# A minibinder against a MerR family regulator

The surface we are looking at belongs to a MerR family transcriptional regulator from Bacillales. The binder covers a helical face that mixes nonpolar and charged side chains, a leucine-rich stretch nearby, and a loop built around a tryptophan.

Here is the target: MYSIGLFSIMNRVTVKALRYYDKVGILKPAHVDAASGYRYYKSTQIGDLHHIMALRQIGFTIAEIEEALAHQSAAELIEEKRGQLLGEMEALKAQLAQTEYYLSKAQTPDIFIKSLPGVTVASMRLRIANYNALFQVVPEMGERMRAAGCRLDPLLYCFQMYHDLEHRVENIDVEICEAVTEKKPDANGLVFKQVPEVDAAACLLHRGPYSTIGETHAALYDWLEHNRYELAGPPREAVIDGIWNQEYERHWLTEVQFPLKATHSH

And here is the starting binder, 83 residues long: MTREELERRFERVLRHFEEMHRRRMREAARELGISEDEVERALEDAVEEIRSMGLVSLPERFLRNKVGWIFFRYLMKLIKKHQ

Predicted starting complex, target first:
């Protein structure tokens, strides 16, 4: 048997960590001396310790480690953790992109290229009279989504796709999309579908009311023409700030996103 | 950020939008004859929904967007009920 101090050195784990694993019950000492209370470990516990350490390194909770150890195989739990970590990575990438935009400079035109994530969405496509109709239609869609038991995608990607051949301010063919965790059967005017990843989209932030957003669309169309790009799909507006979270229109923020065809020939 | 820091941020964002939308609901209530009890119930329902969604760890920009939308949805639902 090895004392807790020697076991710590042998396995490059702190005594504090070993005491914690004992306290929470995922690695108990093989023997505790009745007189001194000192902890002793067996060589047969080295495998369990390293298994615990590996799971801790990839972010398993104590409860998840207990489940993994009880199953004799962590393969399914590891695959589930992999999916979780990939989702968190995409969320952090989106957060970073928004942070970098917020810090953007006024030195040059602010058109930039980024990828757009592939997402499962609840969507509602309709023809609206003008942008003000969204203040009623989007909350109504949200109520239908809540009633259907929709759960948020970790990315929280909410956007409108505009299906007209040109930017319109009236009589608009709009598809309102919100990313969800699972595809559900279509019902109550909600369509559930996969919106594919976009490898490259030309993006421009629009600050202020929707009444001036046509200028942002025009800038992107001019940029496409000048740079000889073609649209790969409908323009999108990713709503960041608006009437729901801002008191003043001057603080509203929308990212206009133009999916671009791949740089290679079809 | 620590879990405690994220929870404090979440509570700050929640209270900010609750206050904002309480003012908006009271404005609507004066125009439509909606009782104070109904306004407070709508706010409580919004808070309950927001807390059930597991939003604490979201980046602040997305958190503000989603919390704002939920309160706004309850506001518009309240207005529609009394039109």
């Amino acid at each position: 048997m090895y004392s807790i101090g020697l076991f710590s050195i042998m396995n490059r784990v702190t005594v504090k960590a070993l005491r914690y694993y004992d306290k929470v019950g995922i690695l108990k000492p093989a023997h505790v001396d009745a007189a001194s209370g000192y902890r002793y470990y067996k060589s047969t516990q080295i495998g369990d310790l390293h298994h615990i350490m590996a799971l801790r390194q990839i972010g398993f909770t104590i409860a998840e480690i207990e489940e993994a150890l009880a199953h004799q195989s962590a393969a399914e739990l590891i695959e589930e953790k992999r999916g979780q970590l990939l989702g968190e990575m995409e969320a952090l990438k989106a957060q970073l992109a928004q942070t970098e935009y917020y810090l953007s400079k006024a030195q040059t035109p602010d058109i930039f290229i980024k990828s757009l994530p592939g997402v499962t969405v609840a969507s509602m496509r309709l023809r609206i009279a003008n942008y003000n109709a969204l203040f009623q239609v989007v909350p109504e869609m949200g109520e239908r989504m809540r009633a259907a038991g929709c759960r948020l995608d970790p990315l929280l990607y909410c956007f409108q796709m505009y299906h007209d051949l040109e930017h319109r301010v009236e009589n608009i063919d709009v598809e309102i999309c919100e990313a969800v965790t699972e595809k559900k059967p279509d019902a109550n005017g909600l369509v559930f579908k996969q919106v594919p990843e976009v490898d490259a989209a030309a993006c421009l932030l629009h600050r202020g009311p929707y009444s001036t957003i046509g200028e942002t669309h025009a800038a992107l169309y001019d940029w496409l023409e000048h740079n000889r790009y073609e649209l790969a799909g409908p323009p999108r507006e990713a709503v960041i700030d608006g009437i729901w979270n801002q008191e003043y229109e001057r603080h509203w923020l929308t990212e206009v996103q133009f999916p671009l065809k791949a740089t290679h020939s079809h | 950020m620590t879990r405690e820091e994220l929870e404090r941020r979440f509570e700050r964002v929640l209270r900010h939008f609750e206050e904002m939308h309480r003012r908006r609901m009271r404005e609507a209530a004066r125009e439509l004859g909606i009782s104070e009890d109904e306004v407070e119930r709508a706010l409580e329902d919004a808070v309950e929904e927001i807390r059930s969604m597991g939003l604490v760890s979201l980046p602040e920009r997305f958190l503000r967007n989603k919390v704002g939308w939920i309160f706004f949805r309850y506001l518009m639902k309240l207005i529609k009920k009394h039109q």

Every structure and outcome here is a computer prediction, untested by experiment.

Binder helix 1 lies against the target loop from Ile243 to Glu247. Helix 2 touches target Arg146. Helix 3 runs from target Leu156, past Trp244, to the helix carrying Pro139, Glu140 and Glu143. Each mutant is made from the best design so far and compared with it.

## Around the tryptophan loop

The Met20Gln+Arg24Met form of the binder is predicted to grip the target less tightly. In helix 1, Met20 rests against target Asn245, Gln246 and Glu247, while Arg24 hydrogen-bonds to the backbone of Ile243 and Gln246. Gln20 only grazes target Trp244, and Met24, unable to donate such bonds, finds no stable partner. Binder His21 and Arg23 lose their links to the loop too. We cannot apportion blame between the substitutions.

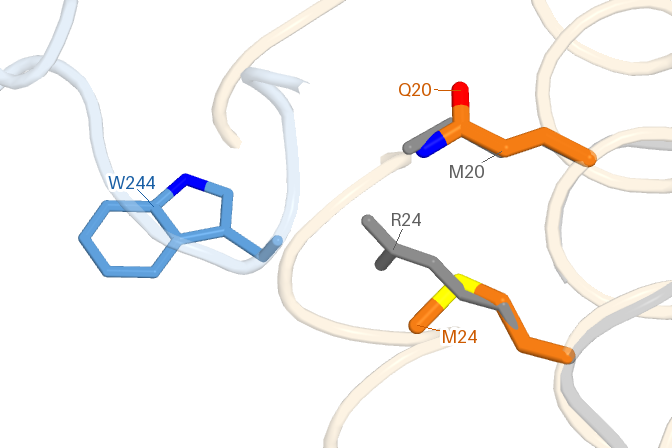
Met20Gln+Arg24Met near target Trp244, with the old binder laid onto the new pose, old side chains gray, new ones orange and target residues blue. Dashes in these pictures mark polar contacts in a single prediction; some don't hold up in repeat predictions, and the text doesn't count them.

Next we model Phe72His, in helix 3, and it appears to impair binding. Phenylalanine spans target Phe135, Pro139, Ile243 and Trp244, whereas histidine keeps only Ile243 and Trp244. A smaller, more polar ring probably suits this hydrophobic patch less well.

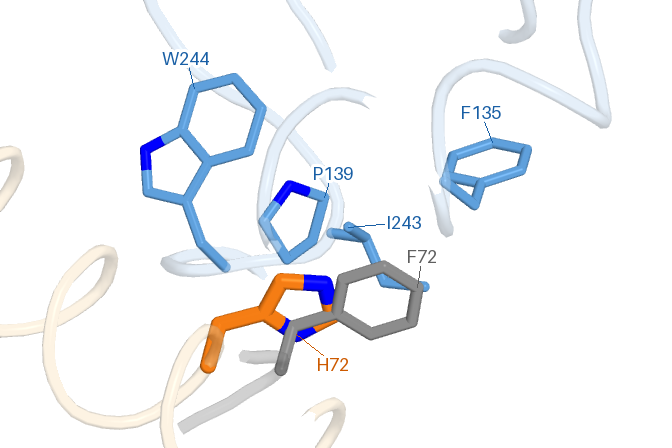
Phe72His with target Phe135, Pro139, Ile243 and Trp244.

## The helix carrying Pro139

The binder bearing Met76Tyr is predicted to engage the target about as tightly as the best design so far. Tyrosine preserves this helix 3 position's contacts with target Gln136 and Pro139 and adds a hydrogen bond to Glu140. But binder Arg73 loses touch with Pro139, which may offset the gain. Methionine stays.

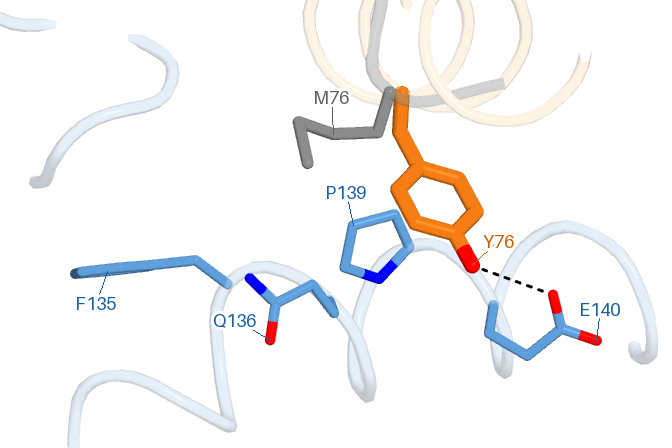
Met76Tyr with target Phe135, Gln136, Pro139 and Glu140.

In silico, Lys77Phe, one residue along, should not alter affinity appreciably. Lysine forms a salt bridge with target Glu143 but sits near the like-charged Arg146. Phenylalanine gives up both attraction and repulsion and lies against Pro139 and Glu143, apparently an even trade. We keep lysine.

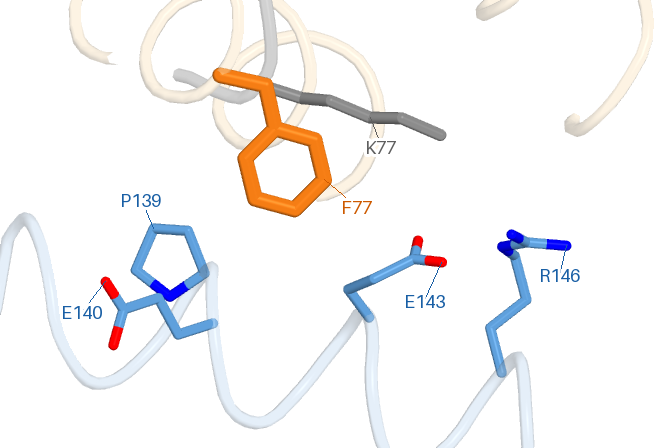
Lys77Phe with target Pro139, Glu140, Glu143 and Arg146.

## The two ends of the interface

The Met20Glu mutant is predicted to be the weaker binder. Here position 20 changes alone, and glutamate holds none of methionine's contacts with target Asn245, Gln246 and Glu247. Binder His21 and Arg24 lose hydrogen bonds to the loop backbone, and Arg23 loses its salt bridge to Glu247. The nonpolar methionine seems to seat the helix so that its neighbors can reach their partners.

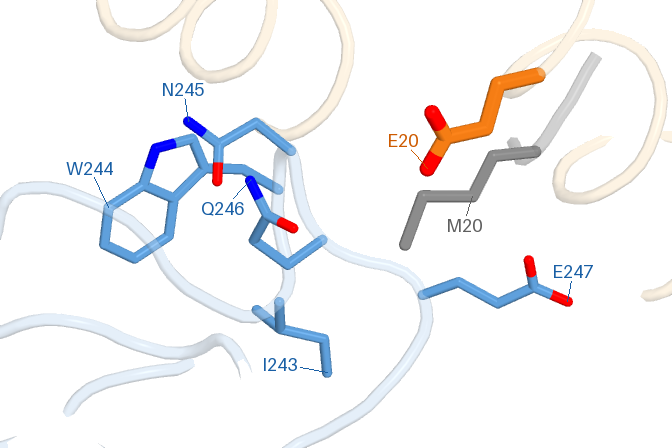
Met20Glu beside the target loop from Ile243 to Glu247.

So, Met20Asn+Phe62Met versus the best design so far: the mutant is expected to bind more weakly. In helix 3, Met62 touches target Leu156 just as phenylalanine does. The short, polar Asn20 has no lasting contact, and binder His21 and Arg24 again lose backbone hydrogen bonds. That points toward position 20, though the pair does not prove it.

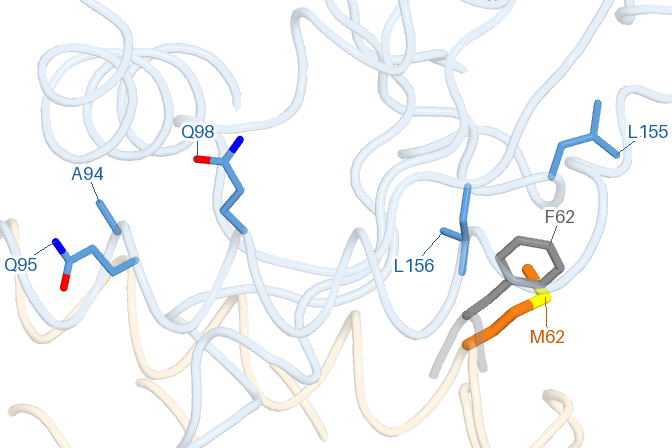
Phe62Met with target Ala94, Gln95, Gln98, Leu155 and Leu156.

With Met76Leu, the modeled grip on the target loosens. Methionine lies against target Gln136 and Pro139, but leucine only brushes Phe135 and Pro139. Binder Arg73 leaves Gly142, and the salt bridges from Lys77 to Glu143 and Lys80 to Glu140 disappear. Since tyrosine is tolerated, this position may need reach that the shorter, branched leucine lacks.

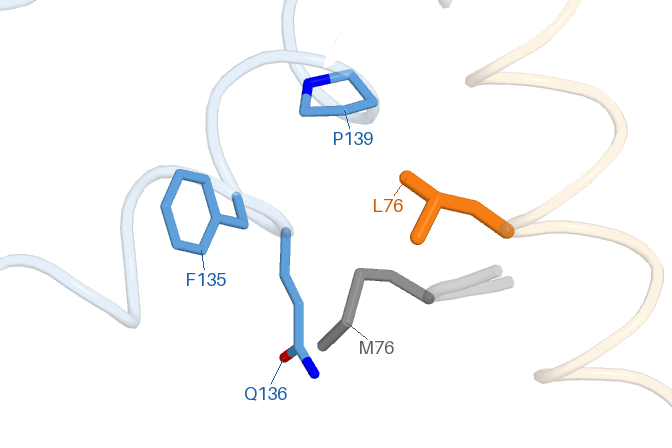
Met76Leu with target Phe135, Gln136 and Pro139.

Now we model Met20Lys+Arg64Val, and it appears to impair binding severely. Beforehand, Met20 sits on the target loop and Arg64, in helix 3, just skims Asn245. Afterward, the binder cannot be placed with confidence, so there are no new contacts to read. Another polar residue at position 20 fits the pattern, but valine may contribute. The starting design remains our best.

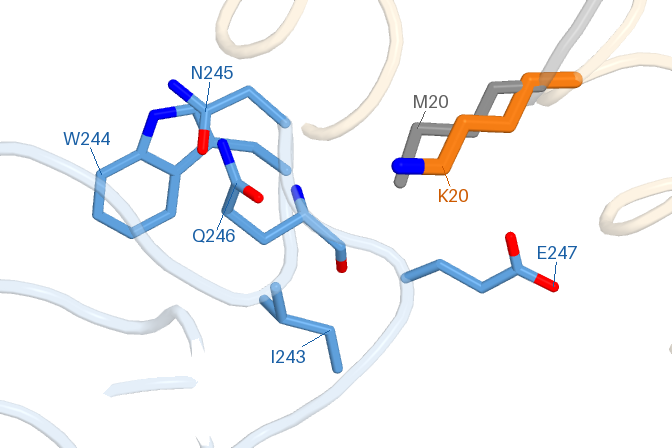
Met20Lys beside the target loop from Ile243 to Glu247.

## Helix 3 and the target's Leu156 and Trp244

The binder bearing Phe62Met+Trp69Lys is predicted to engage the target more tightly. Met62 keeps the contact with target Leu156. Trp69 touches target Val138, Pro139 and Trp244, while Lys69 retains only Trp244. The pose shifts, and binder Met20 slips off Glu247. These losses do not explain the gain, though slimmer, flexible side chains may let the helix settle better. Neither substitution is isolated, and we carry both forward.

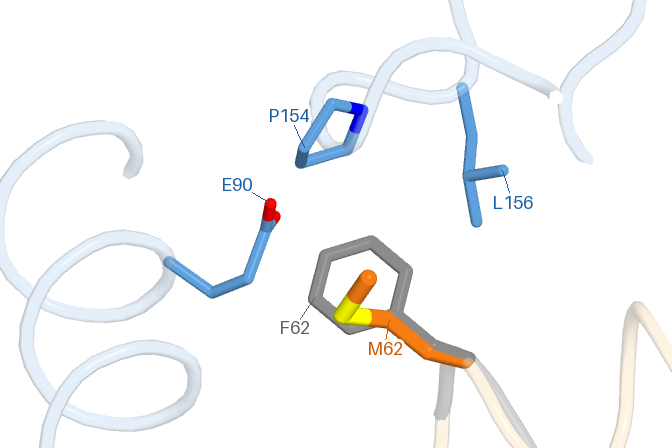
Phe62Met with target Glu90, Pro154 and Leu156, the old binder laid onto the new pose.

In silico, Arg64Gln+Lys66Arg should leave affinity about where it is. Gln64 gives up arginine's faint touch on target Asn245. Arg66, also in helix 3, keeps lysine's contact with target Leu152 and adds Leu156, while binder Met20 loses Gln246. These small changes may cancel, and we keep neither substitution.

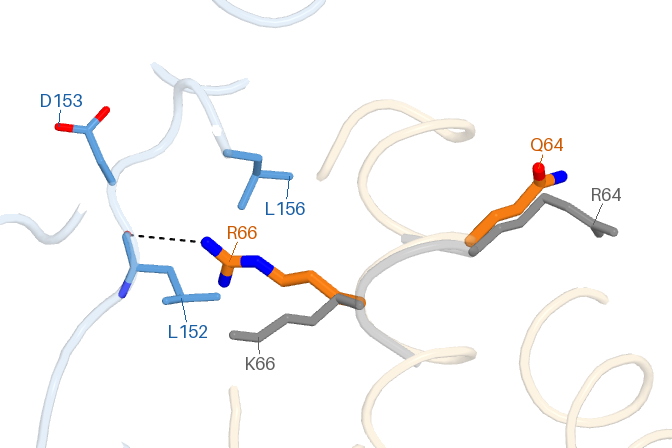
Arg64Gln+Lys66Arg with target Leu152, Asp153 and Leu156.

## Contacts along helices 1 and 3

The Arg64Ala+Met76Ser mutant is predicted to be the weaker binder. Ala64 no longer reaches target Asn245, and Ser76 still touches Pro139, but the pose moves. Binder Met20, Met62 and Asn65 pick up contacts with Glu247, Pro154 and Leu156, respectively. Meanwhile, binder Arg61 loses its salt bridge to Asp241, Asn65 its hydrogen bond to Trp244, and Arg73 its contact with Gly142. A short residue at position 76 is again suspect, although alanine could share responsibility.

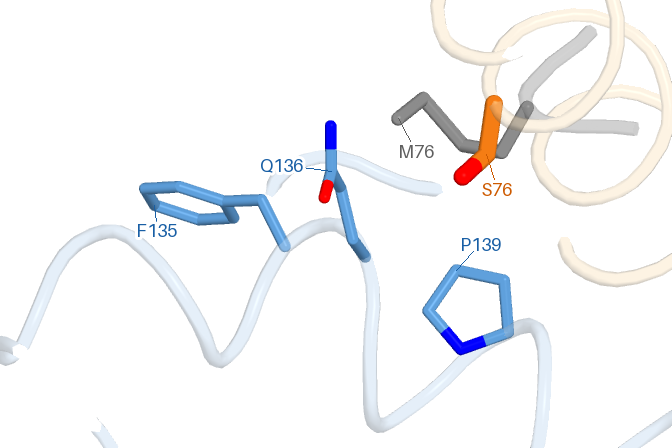
Met76Ser with target Phe135, Gln136 and Pro139.

So, Arg24Glu+Arg64His versus the best design so far: the mutant is expected to bind far more weakly. His64 skims target Asn245 much as arginine does. Glu24, however, forfeits the hydrogen bonds to the backbone of Ile243 and Gln246 and hardly reaches Ile243. Like methionine earlier, glutamate cannot donate to backbone carbonyls, making position 24 the likelier cause.

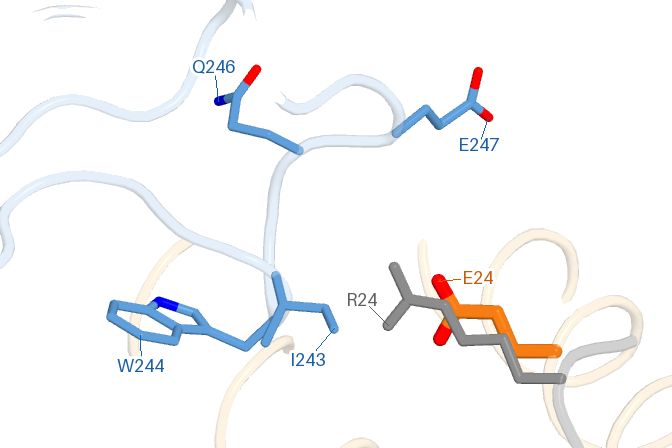
Arg24Glu with target Ile243, Trp244, Gln246 and Glu247.

## Between Leu152 and Trp244

The Lys66Val form of the binder is predicted to grip the target more tightly. Lysine leans on target Leu152, and valine meets Leu156 instead. Arginine also reaches Leu156, without any gain in its paired mutant, so the benefit plausibly comes from putting a compact, uncharged side chain against that leucine. Valine joins the best design so far.

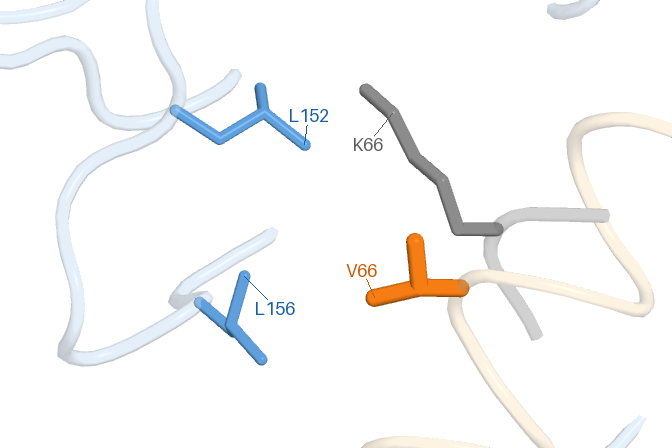
Lys66Val with target Leu152 and Leu156.

Here we model Lys69Arg, and it appears to leave binding essentially unaffected. Arginine keeps lysine's contact with target Trp244, adds Cys158 and forms a salt bridge with Glu178. The contacts do not tell us why this brings no gain, though stripping water from charged groups has a cost. Lysine stays.

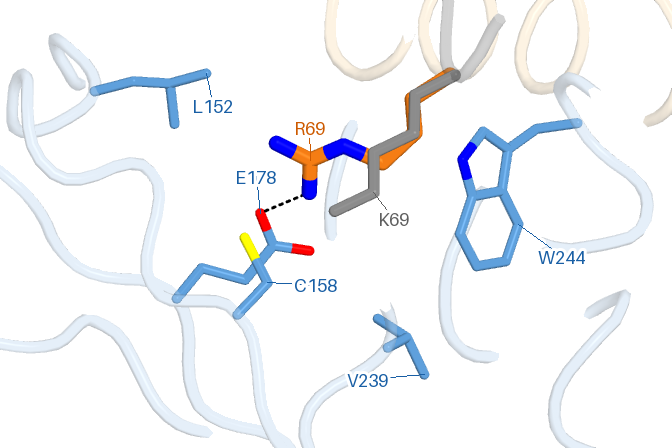
Lys69Arg with target Leu152, Cys158, Glu178, Val239 and Trp244.

## What this surface asks of a binder

The best design overall carries Phe62Met+Lys66Val+Trp69Lys. It is predicted to bind far more tightly than the starting design, with a confidently modeled interface.

Its sequence is: MTREELERRFERVLRHFEEMHRRRMREAARELGISEDEVERALEDAVEEIRSMGLVSLPERMLRNVVGKIFFRYLMKLIKKHQ

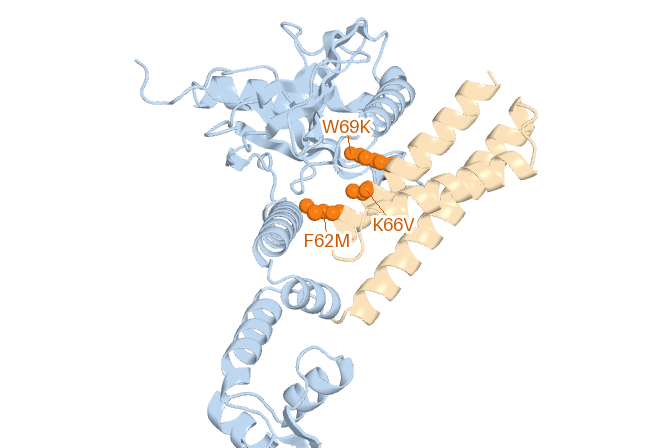
The whole final complex, with the target pale blue, the binder pale orange and the side chains that differ from the start as orange spheres.

On helix 1, the predictions favor nonpolar Met20 against the target loop and Arg24 as a hydrogen-bond donor to its backbone, with Arg23 pairing with Glu247 alongside.

On helix 3, they favor Phe72 across the hydrophobic patch and a long side chain at position 76, methionine or tyrosine, over Pro139. They also favor compact Val66 against Leu156, and Met62 together with a flexible, basic residue at position 69 beside Trp244. Binder Arg61, Asn65, Arg73 and Lys80 supply polar links to Asp241, Trp244, Glu143 and Glu140, respectively, though none is varied here. Position 77 accepts lysine or phenylalanine.

They argue against polar or charged residues at position 20, losing Arg24, histidine at position 72 and shortening position 76. They also caution against adding contacts for their own sake, since an extra hydrogen bond or salt bridge can leave predicted binding unchanged.